# A minibinder for the flavodoxin-like domain of yeast NADPH–cytochrome P450 reductase

An aspartate flanked by a tyrosine and a phenylalanine sits in the middle of this binding site. It belongs to an acidic loop on the target, the flavodoxin-like domain of NADPH–cytochrome P450 reductase from Saccharomyces cerevisiae.

Target sequence: YLVLYASQTGTAEDYAKKFSKELVAKFNLNVMCADVENYDFESLNDVPVIVSIFISTYGEGDFPDGAVNFEDFICNAEAGALSNLRYNMFGLGNSTYEFFNGAAKKAEKHLSAAGAIRLGKLGEADDGAGTTDEDYMAWKDSIL

Starting binder, 85 residues: GLTMSEKMALLRGRIAGMDDMNVITSSQQILADALHRLRRETRGLSRDEQRRRDLALRAEFTPQFRALLAEHPRIMARQAAERGA

Backbone model:
Amino acid sequence: YLVLYASQTGTAEDYAKKFSKELVAKFNLNVMCADVENYDFESLNDVPVIVSIFISTYGEGDFPDGAVNFEDFICNAEAGALSNLRYNMFGLGNSTYEFFNGAAKKAEKHLSAAGAIRLGKLGEADDGAGTTDEDYMAWKDSIL
Amino acid sequence: GLTMSEKMALLRGRIAGMDDMNVITSSQQILADALHRLRRETRGLSRDEQRRRDLALRAEFTPQFRALLAEHPRIMARQAAERGA
Repeated sequence: YLVLYASQTGTAEDYAKKFSKELVAKFNLNVMCADVENYDFESLNDVPVIVSIFISTYGEGDFPDGAVNFEDFICNAEAGALSNLRYNMFGLGNSTYEFFNGAAKKAEKHLSAAGAIRLGKLGEADDGAGTTDEDYMAWKDSIL
Repeated sequence: GLTMSEKMALLRGRIAGMDDMNVITSSQQILADALHRLRRETRGLSRDEQRRRDLALRAEFTPQFRALLAEHPRIMARQAAERGA
């Protein structure tokens, strides 16, 4: 099992690590947790693992600074380039901004265009409502 | 110190006895360490140059990682099963 995060201030990283620990504890899975900035995302279609993606939104619906190369990869991927990828995703956002969870929504659009299959619903945390932890728990329960 | 490619070559000699996820984790950690080193060495350069060097290092890594996957019997069997599912 692979858990990837794209984090500007560490919140997405914290949830990715929390989720990884629960996968180990509850399901006895062998889990790798990594920042997309430090992972070989070009080989995602080649590894026989389910991927959880934790991604924060900043600015005008932007990816975290460390995820620019990952964004470029999925944006420019040819149709079918990620056809073996099975993933779920939890976005961290704030509903007081115009582009609520814009990075997660952009990532899903690009992954789908590349042929990846999302498992379950897109998670959308809302720091603006103060419900991020509740949103995480609901999303987690829906995909596990 | 050893280069990223030298570390990958040493790992390649040990993968036959490794769990499939440990092959993936150990390989990706070699890349992660090399990327961290590259960022320290390129601190004074433009963002475009840092990005170019980042992508060049990844382009060197990915074929070596794919070669490891191709040599590990359990990873190849799992990949075939997932494509057949």

All structures, and all judgments of whether binding changes, are computed rather than measured.

Target residues are labelled as such below; all others belong to the binder. Binder helices 2 and 3 lie across the loop around target D40, reaching target P48 at one end and target N69 at the other. Each trial makes replacements in the parent, the best design so far.

## Trial 1: T25Y+R78I+Q79G+E82M

T25 grazes target M32. R78, Q79 and E82 rest against target P48, and Q79 also hydrogen-bonds to the backbone of target D46. With these replacements in place, predicted binding falls sharply.

Y25 gains backbone hydrogen bonds to target Y1 and N30, and I78 and M82 still meet target P48. However, G79 loses the hydrogen bond and R39 loses its salt bridge to target E37, which may outweigh the gains.

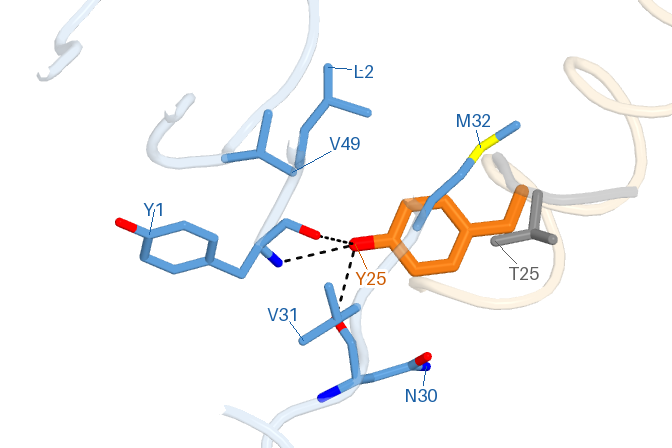
T25Y near target Y1, N30, V31 and M32, with the old side chain gray, the new one orange and target residues blue. In every panel, a dashed line is a polar contact in that particular model; the text follows the consensus of the predictions, so the two can differ.

## Trial 2: Q28N+R58Q+T62K+R66K

Q28, R58 and R66 hydrogen-bond to the acidic loop's backbone, T62 bonds to target D40, and R66 pairs with target D46. This variant is predicted to be a far weaker binder than the parent.

No reliable binding geometry emerges. Disturbing several loop contacts together is a plausible cause, but no single replacement can be blamed.

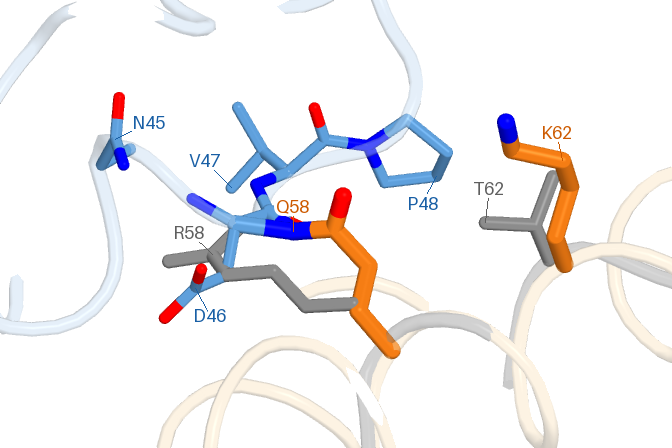
R58Q and T62K near target N45, D46, V47 and P48, with the parent overlaid on the new pose.

## Trial 3: D19S+T62E

D19 hydrogen-bonds to target N30, and T62 to target D40. The computed consequence for complex formation is a large loss.

The binder's placement is again uncertain. Glutamate at 62 would bring a negative charge toward target D40, so repulsion is plausible, although D19S may contribute.

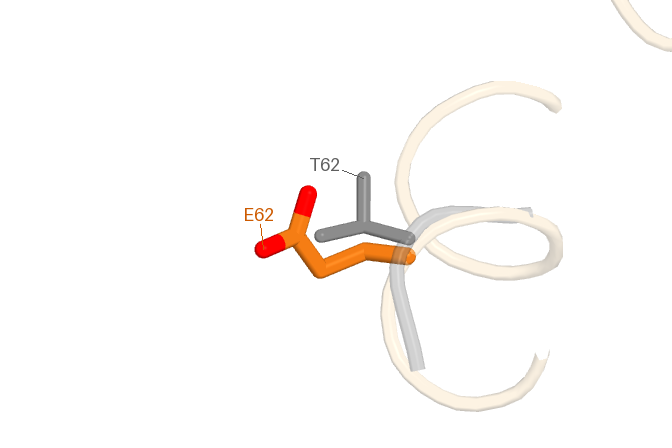
T62E, with the parent overlaid on the new pose and no target residue close enough to draw.

## Trial 4: Q28N

Q28, on helix 2, lies against target M32, Y39 and D40 and bonds to that aspartate's backbone. With Q28N in place, predicted binding rises, and the variant becomes the parent.

N28 keeps the hydrogen bond and the contacts with target M32 and Y39. T25 now settles against target M32, and F65 against target D40. Asparagine offers the same amide on a side chain one carbon shorter, which may let the helices sit closer.

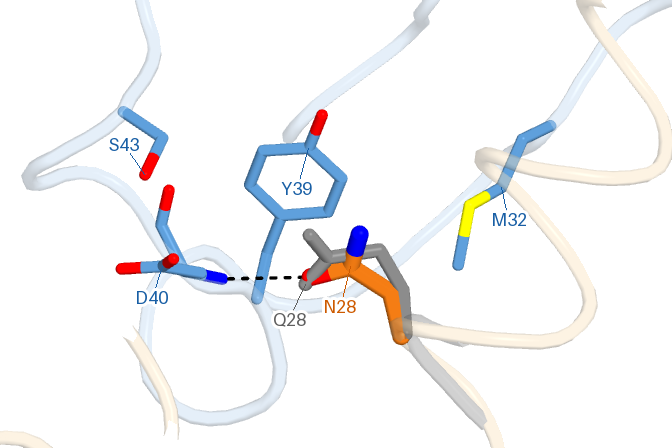
Q28N beside target M32, Y39, D40 and S43.

## Trial 5: Q29Y+D54E

Q29, on helix 2, has no lasting target contact, while D54, on helix 3, hydrogen-bonds to target N69. The variant is modelled as a stronger binder than the parent, and both replacements carry forward.

Y29 lies against target M32, and M21 and I24 reach target V49. E54 keeps the hydrogen bond but approaches the like charge of target E37. Aromatic rings pack well against methionine, a possible source of the gain, though neither replacement is tested alone.

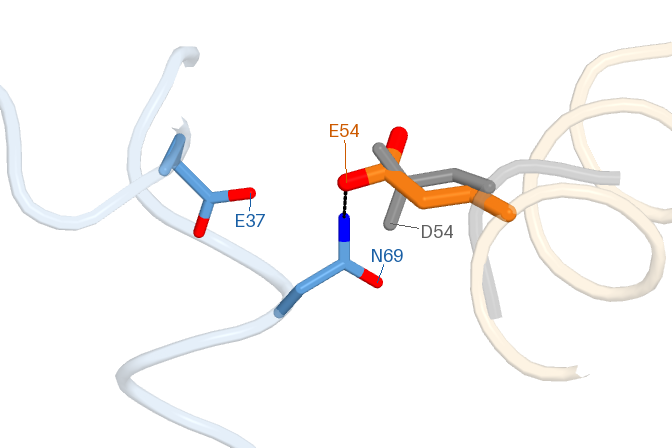
D54E beside target E37 and N69.

## Trial 6: S27A

S27 sits on helix 2 without a persistent target contact. The predicted effect on complex formation is a loss.

A27 makes no steady contact either. Elsewhere, packing on target P48 and V49 diminishes while A32 meets target N38. The serine may help position its helix, but direct contacts do not explain the result.

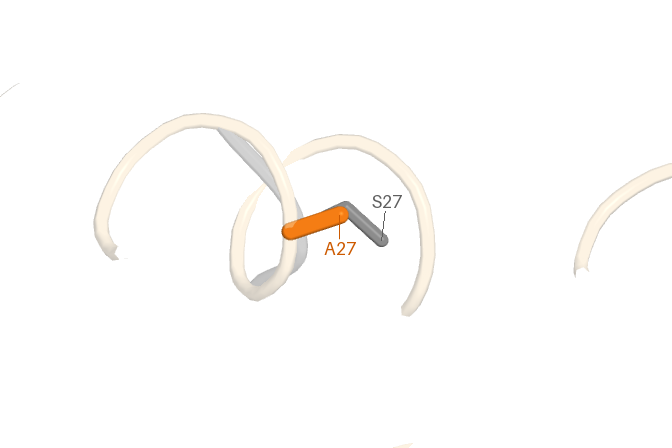
S27A, with no target residue close enough to draw.

## Trial 7: N22D+A56E+P63R+Q64M

N22 hydrogen-bonds to target N30; the other three, on helix 3, have no regular target partner. With these replacements, modelled binding falls.

D22 keeps the bond and the others stay unengaged, while small contacts shift elsewhere. The cause is unclear, although replacing a proline could alter the shape of helix 3.

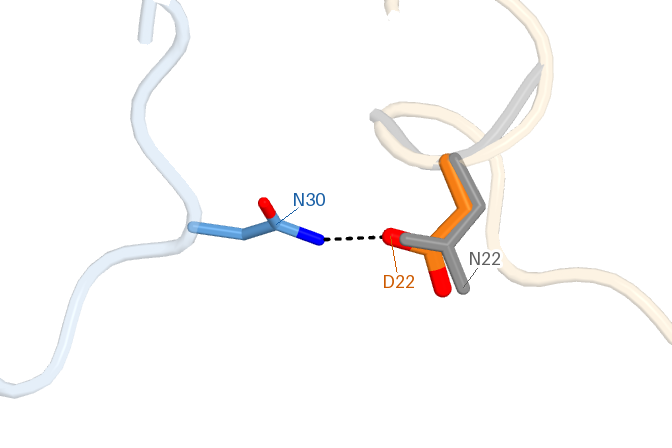
N22D beside target N30.

## Trial 8: D20L

D20, at the start of helix 2, rests on target P48. The D20L variant is predicted to bind about as well as the parent, which is retained.

L20 touches the same proline. Contacts with target Y1 and V49 disappear as others form with target N30, N38 and V47, suggesting an even trade.

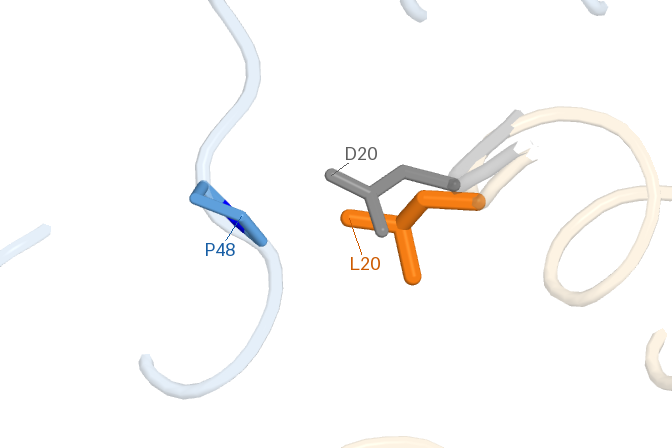
D20L beside target P48.

## Trial 9: D20L+N28Q+L55Q+F65Y

D20 touches target P48, N28 bonds to the backbone of target D40, L55 brushes target N69, and F65 covers target D40, S43 and V47. The computed result is a large loss of binding.

L20 and Q28 preserve their positions' contacts, but Q55 has no steady partner and Y65 leaves target D40. Undoing Q28N probably costs something, and the tyrosine's added hydroxyl may fit poorly here.

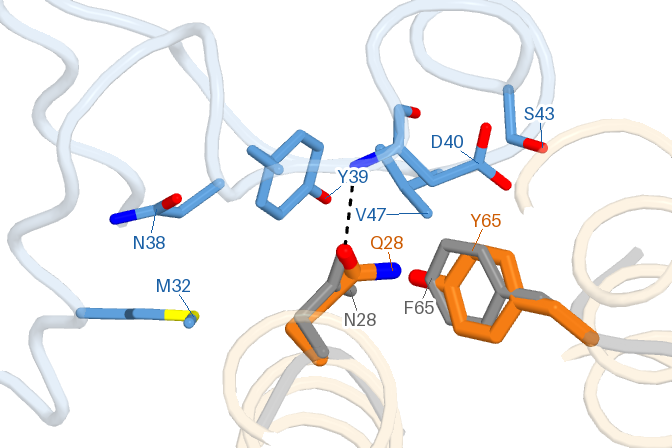
N28Q and F65Y among target M32, Y39, D40, S43 and V47.

## Trial 10: T62K+L69W

On helix 3, T62 hydrogen-bonds to target D40 and L69 leans on target D46. With both replaced, predicted binding falls.

K62 forms a salt bridge with target E42. W69 bonds to the backbone of target D46 and covers target V47 and P48. These attractive contacts may fail to repay the lost bond to target D40, or the bulky tryptophan may disturb the fit.

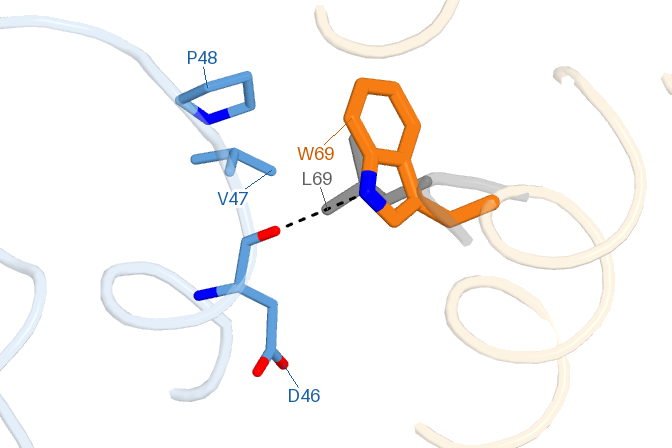
L69W beside target D46, V47 and P48.

## Trial 11: N28Q+D48R+T62R+F65Y

N28, T62 and F65 all engage target D40, whereas D48 has no stable target contact. This variant is expected to bind far more weakly than the parent.

Q28 keeps its backbone bond, R48 stays unengaged, R62 pairs with target E42, and Y65 bonds to target Y39. Position 62 loses its hydrogen bond to target D40, and positions 24 and 65 both leave target V47. New polar contacts seem a poor exchange for that close fit.

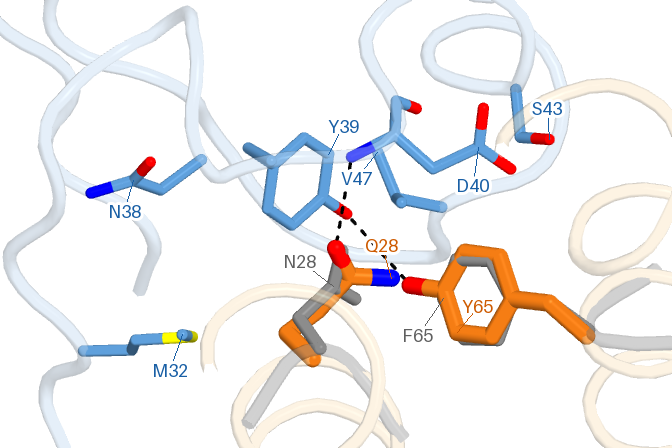
N28Q and F65Y near target M32, Y39, D40, S43 and V47.

## Trial 12: D20L+S27A+D48R+E54D

D20 meets target P48, and E54 bonds to target N69 near target E37; S27 and D48 lack steady partners on the target. The predicted consequence for complex formation is a slight loss.

L20 keeps its contact, and D54 keeps the bond while avoiding the like charge. A27 and R48 remain unengaged. S27A, unfavorable alone, could account for the decline.

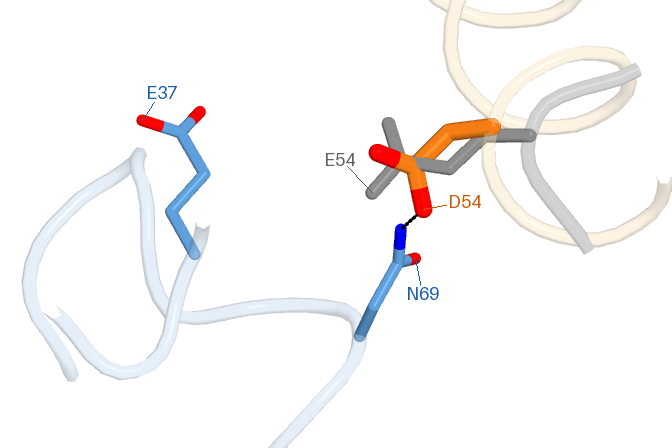
E54D beside target E37 and N69.

## Trial 13: N22D+Q50R

N22 bonds to target N30, and Q50, on helix 3, makes no lasting target contact. With this pair of replacements, computed binding stays about level, and the parent is kept.

D22 preserves the bond and R50 finds no partner. E54 loses its bond to target N69, suggesting that this interaction is dispensable.

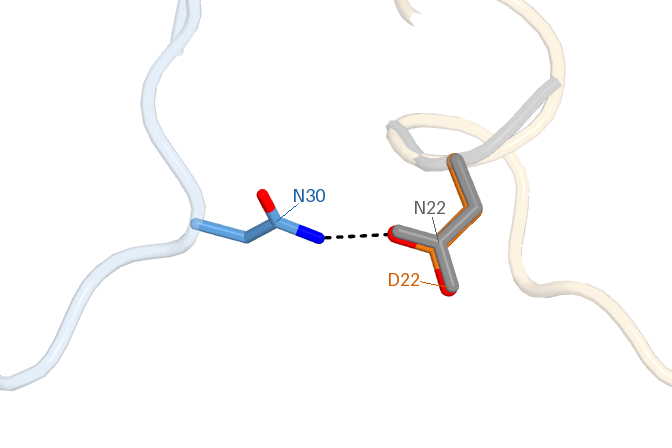
N22D next to target N30.

## Trial 14: N22D+N28Q+Q64M+P73E

N22 bonds to target N30 and N28 to the backbone of target D40; Q64 and P73 do not steadily touch the target. The variant is predicted to bind much like the parent, which stays.

D22 and Q28 keep both bonds, and M64 and E73 add no contacts. Either asparagine's advantage at 28 depends on context or the other replacements offset its removal; the contacts do not say which.

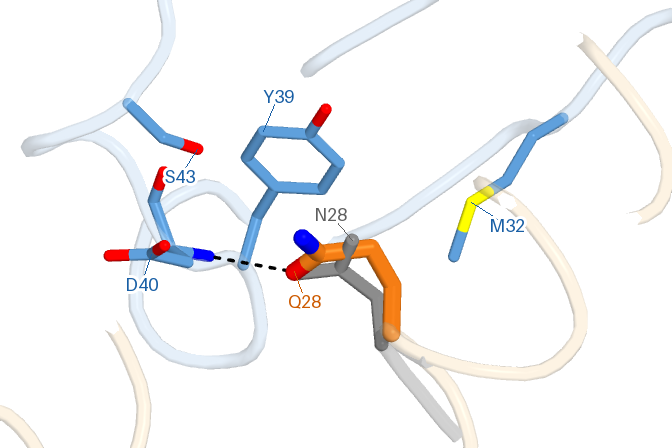
N28Q beside target M32, Y39, D40 and S43.

## Trial 15: L10Q+R14Q+D20L+N22D

L10 and R14 lie on helix 1, outside the interface, while D20 touches target P48 and N22 bonds to target N30. The modelled effect on binding is a slight gain, and all four replacements carry forward.

Q10 and Q14 remain unengaged, and L20 and D22 keep the same partners. D19 gains a bond to target N30 and L69 reaches target V47, while packing on target V49 is lost. A subtle repositioning may be responsible, but no single replacement earns the credit.

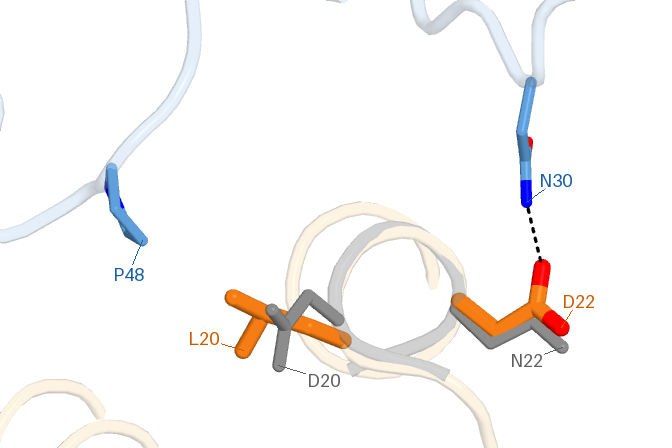
D20L and N22D with target N30 and P48.

## Trial 16: D22S+A32T+R39H+R58H

D22 bonds to target N30, and A32 touches target N38. R39 and R58 both bond to the acidic loop's backbone, and R58 also forms a salt bridge with target E37. With these replacements in place, predicted binding drops steeply.

The complex has no dependable pose. Histidine is shorter than arginine and usually neutral, so it probably cannot supply the same reach or charge.

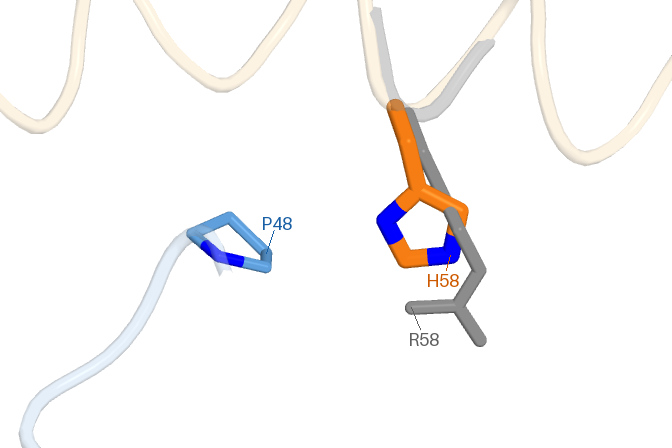
R58H near target P48, with the parent overlaid on the new pose.

## Trial 17: I24H+L31I+R58N+L69T

I24, L31 and L69 together cover target Y39, D40, D46 and V47, while R58 engages target E37, Y39 and F41. This variant is computed to be a much weaker binder than the parent.

The binder cannot be placed with confidence. Losing the arginine's hydrogen bonds and making packing positions more polar are both plausible causes.

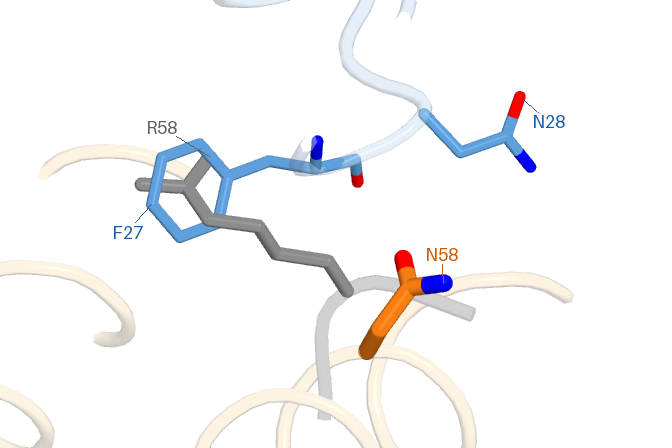
R58N near target F27 and N28, with the parent overlaid on the new pose.

## Trial 18: Q10L+L20D+N28Q+Q64M

L20 rests on target P48, and N28 meets target M32, Y39 and D40; Q10 and Q64 have no regular target contact. The predicted consequence for complex formation is a loss.

Q28 keeps the backbone bond, but D20 only grazes target P48, and nearby binder residues lose contacts with target Y1, N30 and Y39. Reverting positions 20 and 28 together may loosen helix 2 against the target.

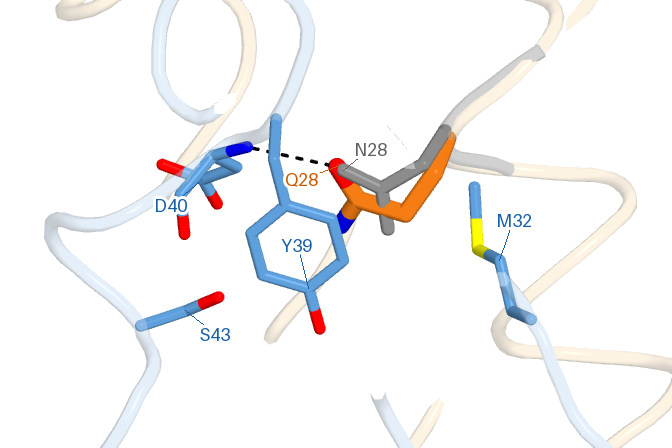
N28Q among target M32, Y39, D40 and S43.

## The final design and what the target wants

The best design comes from trial 15 and carries L10Q+R14Q+D20L+N22D+Q28N+Q29Y+D54E. It is predicted to bind far better than the start, with a confidently modelled interface.

Final sequence: GLTMSEKMAQLRGQIAGMDLMDVITSSNYILADALHRLRRETRGLSRDEQRRRELALRAEFTPQFRALLAEHPRIMARQAAERGA

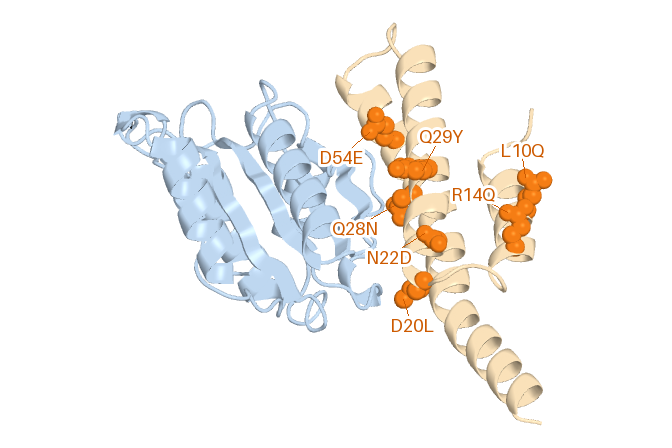
The whole final complex, with the target pale blue, the binder pale orange and side chains that differ from the start as orange spheres.

The predictions favor a binder that hydrogen-bonds closely to the acidic loop. Around target D40, they prefer compact polar side chains: asparagine at 28, the only replacement to help alone, and threonine at 62. Arginines at 39, 58 and 66 supply backbone hydrogen bonds and complementary charge, although they are only ever replaced alongside other residues.

Around this center, the favored designs place M21 and Y29 against target M32, L31 against target Y39, and I24, F65 and L69 against target V47. The edge is more tolerant, accepting leucine or aspartate at 20 and asparagine or aspartate at 22.

The predictions disfavor S27A and every tested combination that shortens R58, puts a charged residue at 62 or adds a hydroxyl to F65. They favor preserving the fit around target D40 over trading it for a new salt bridge.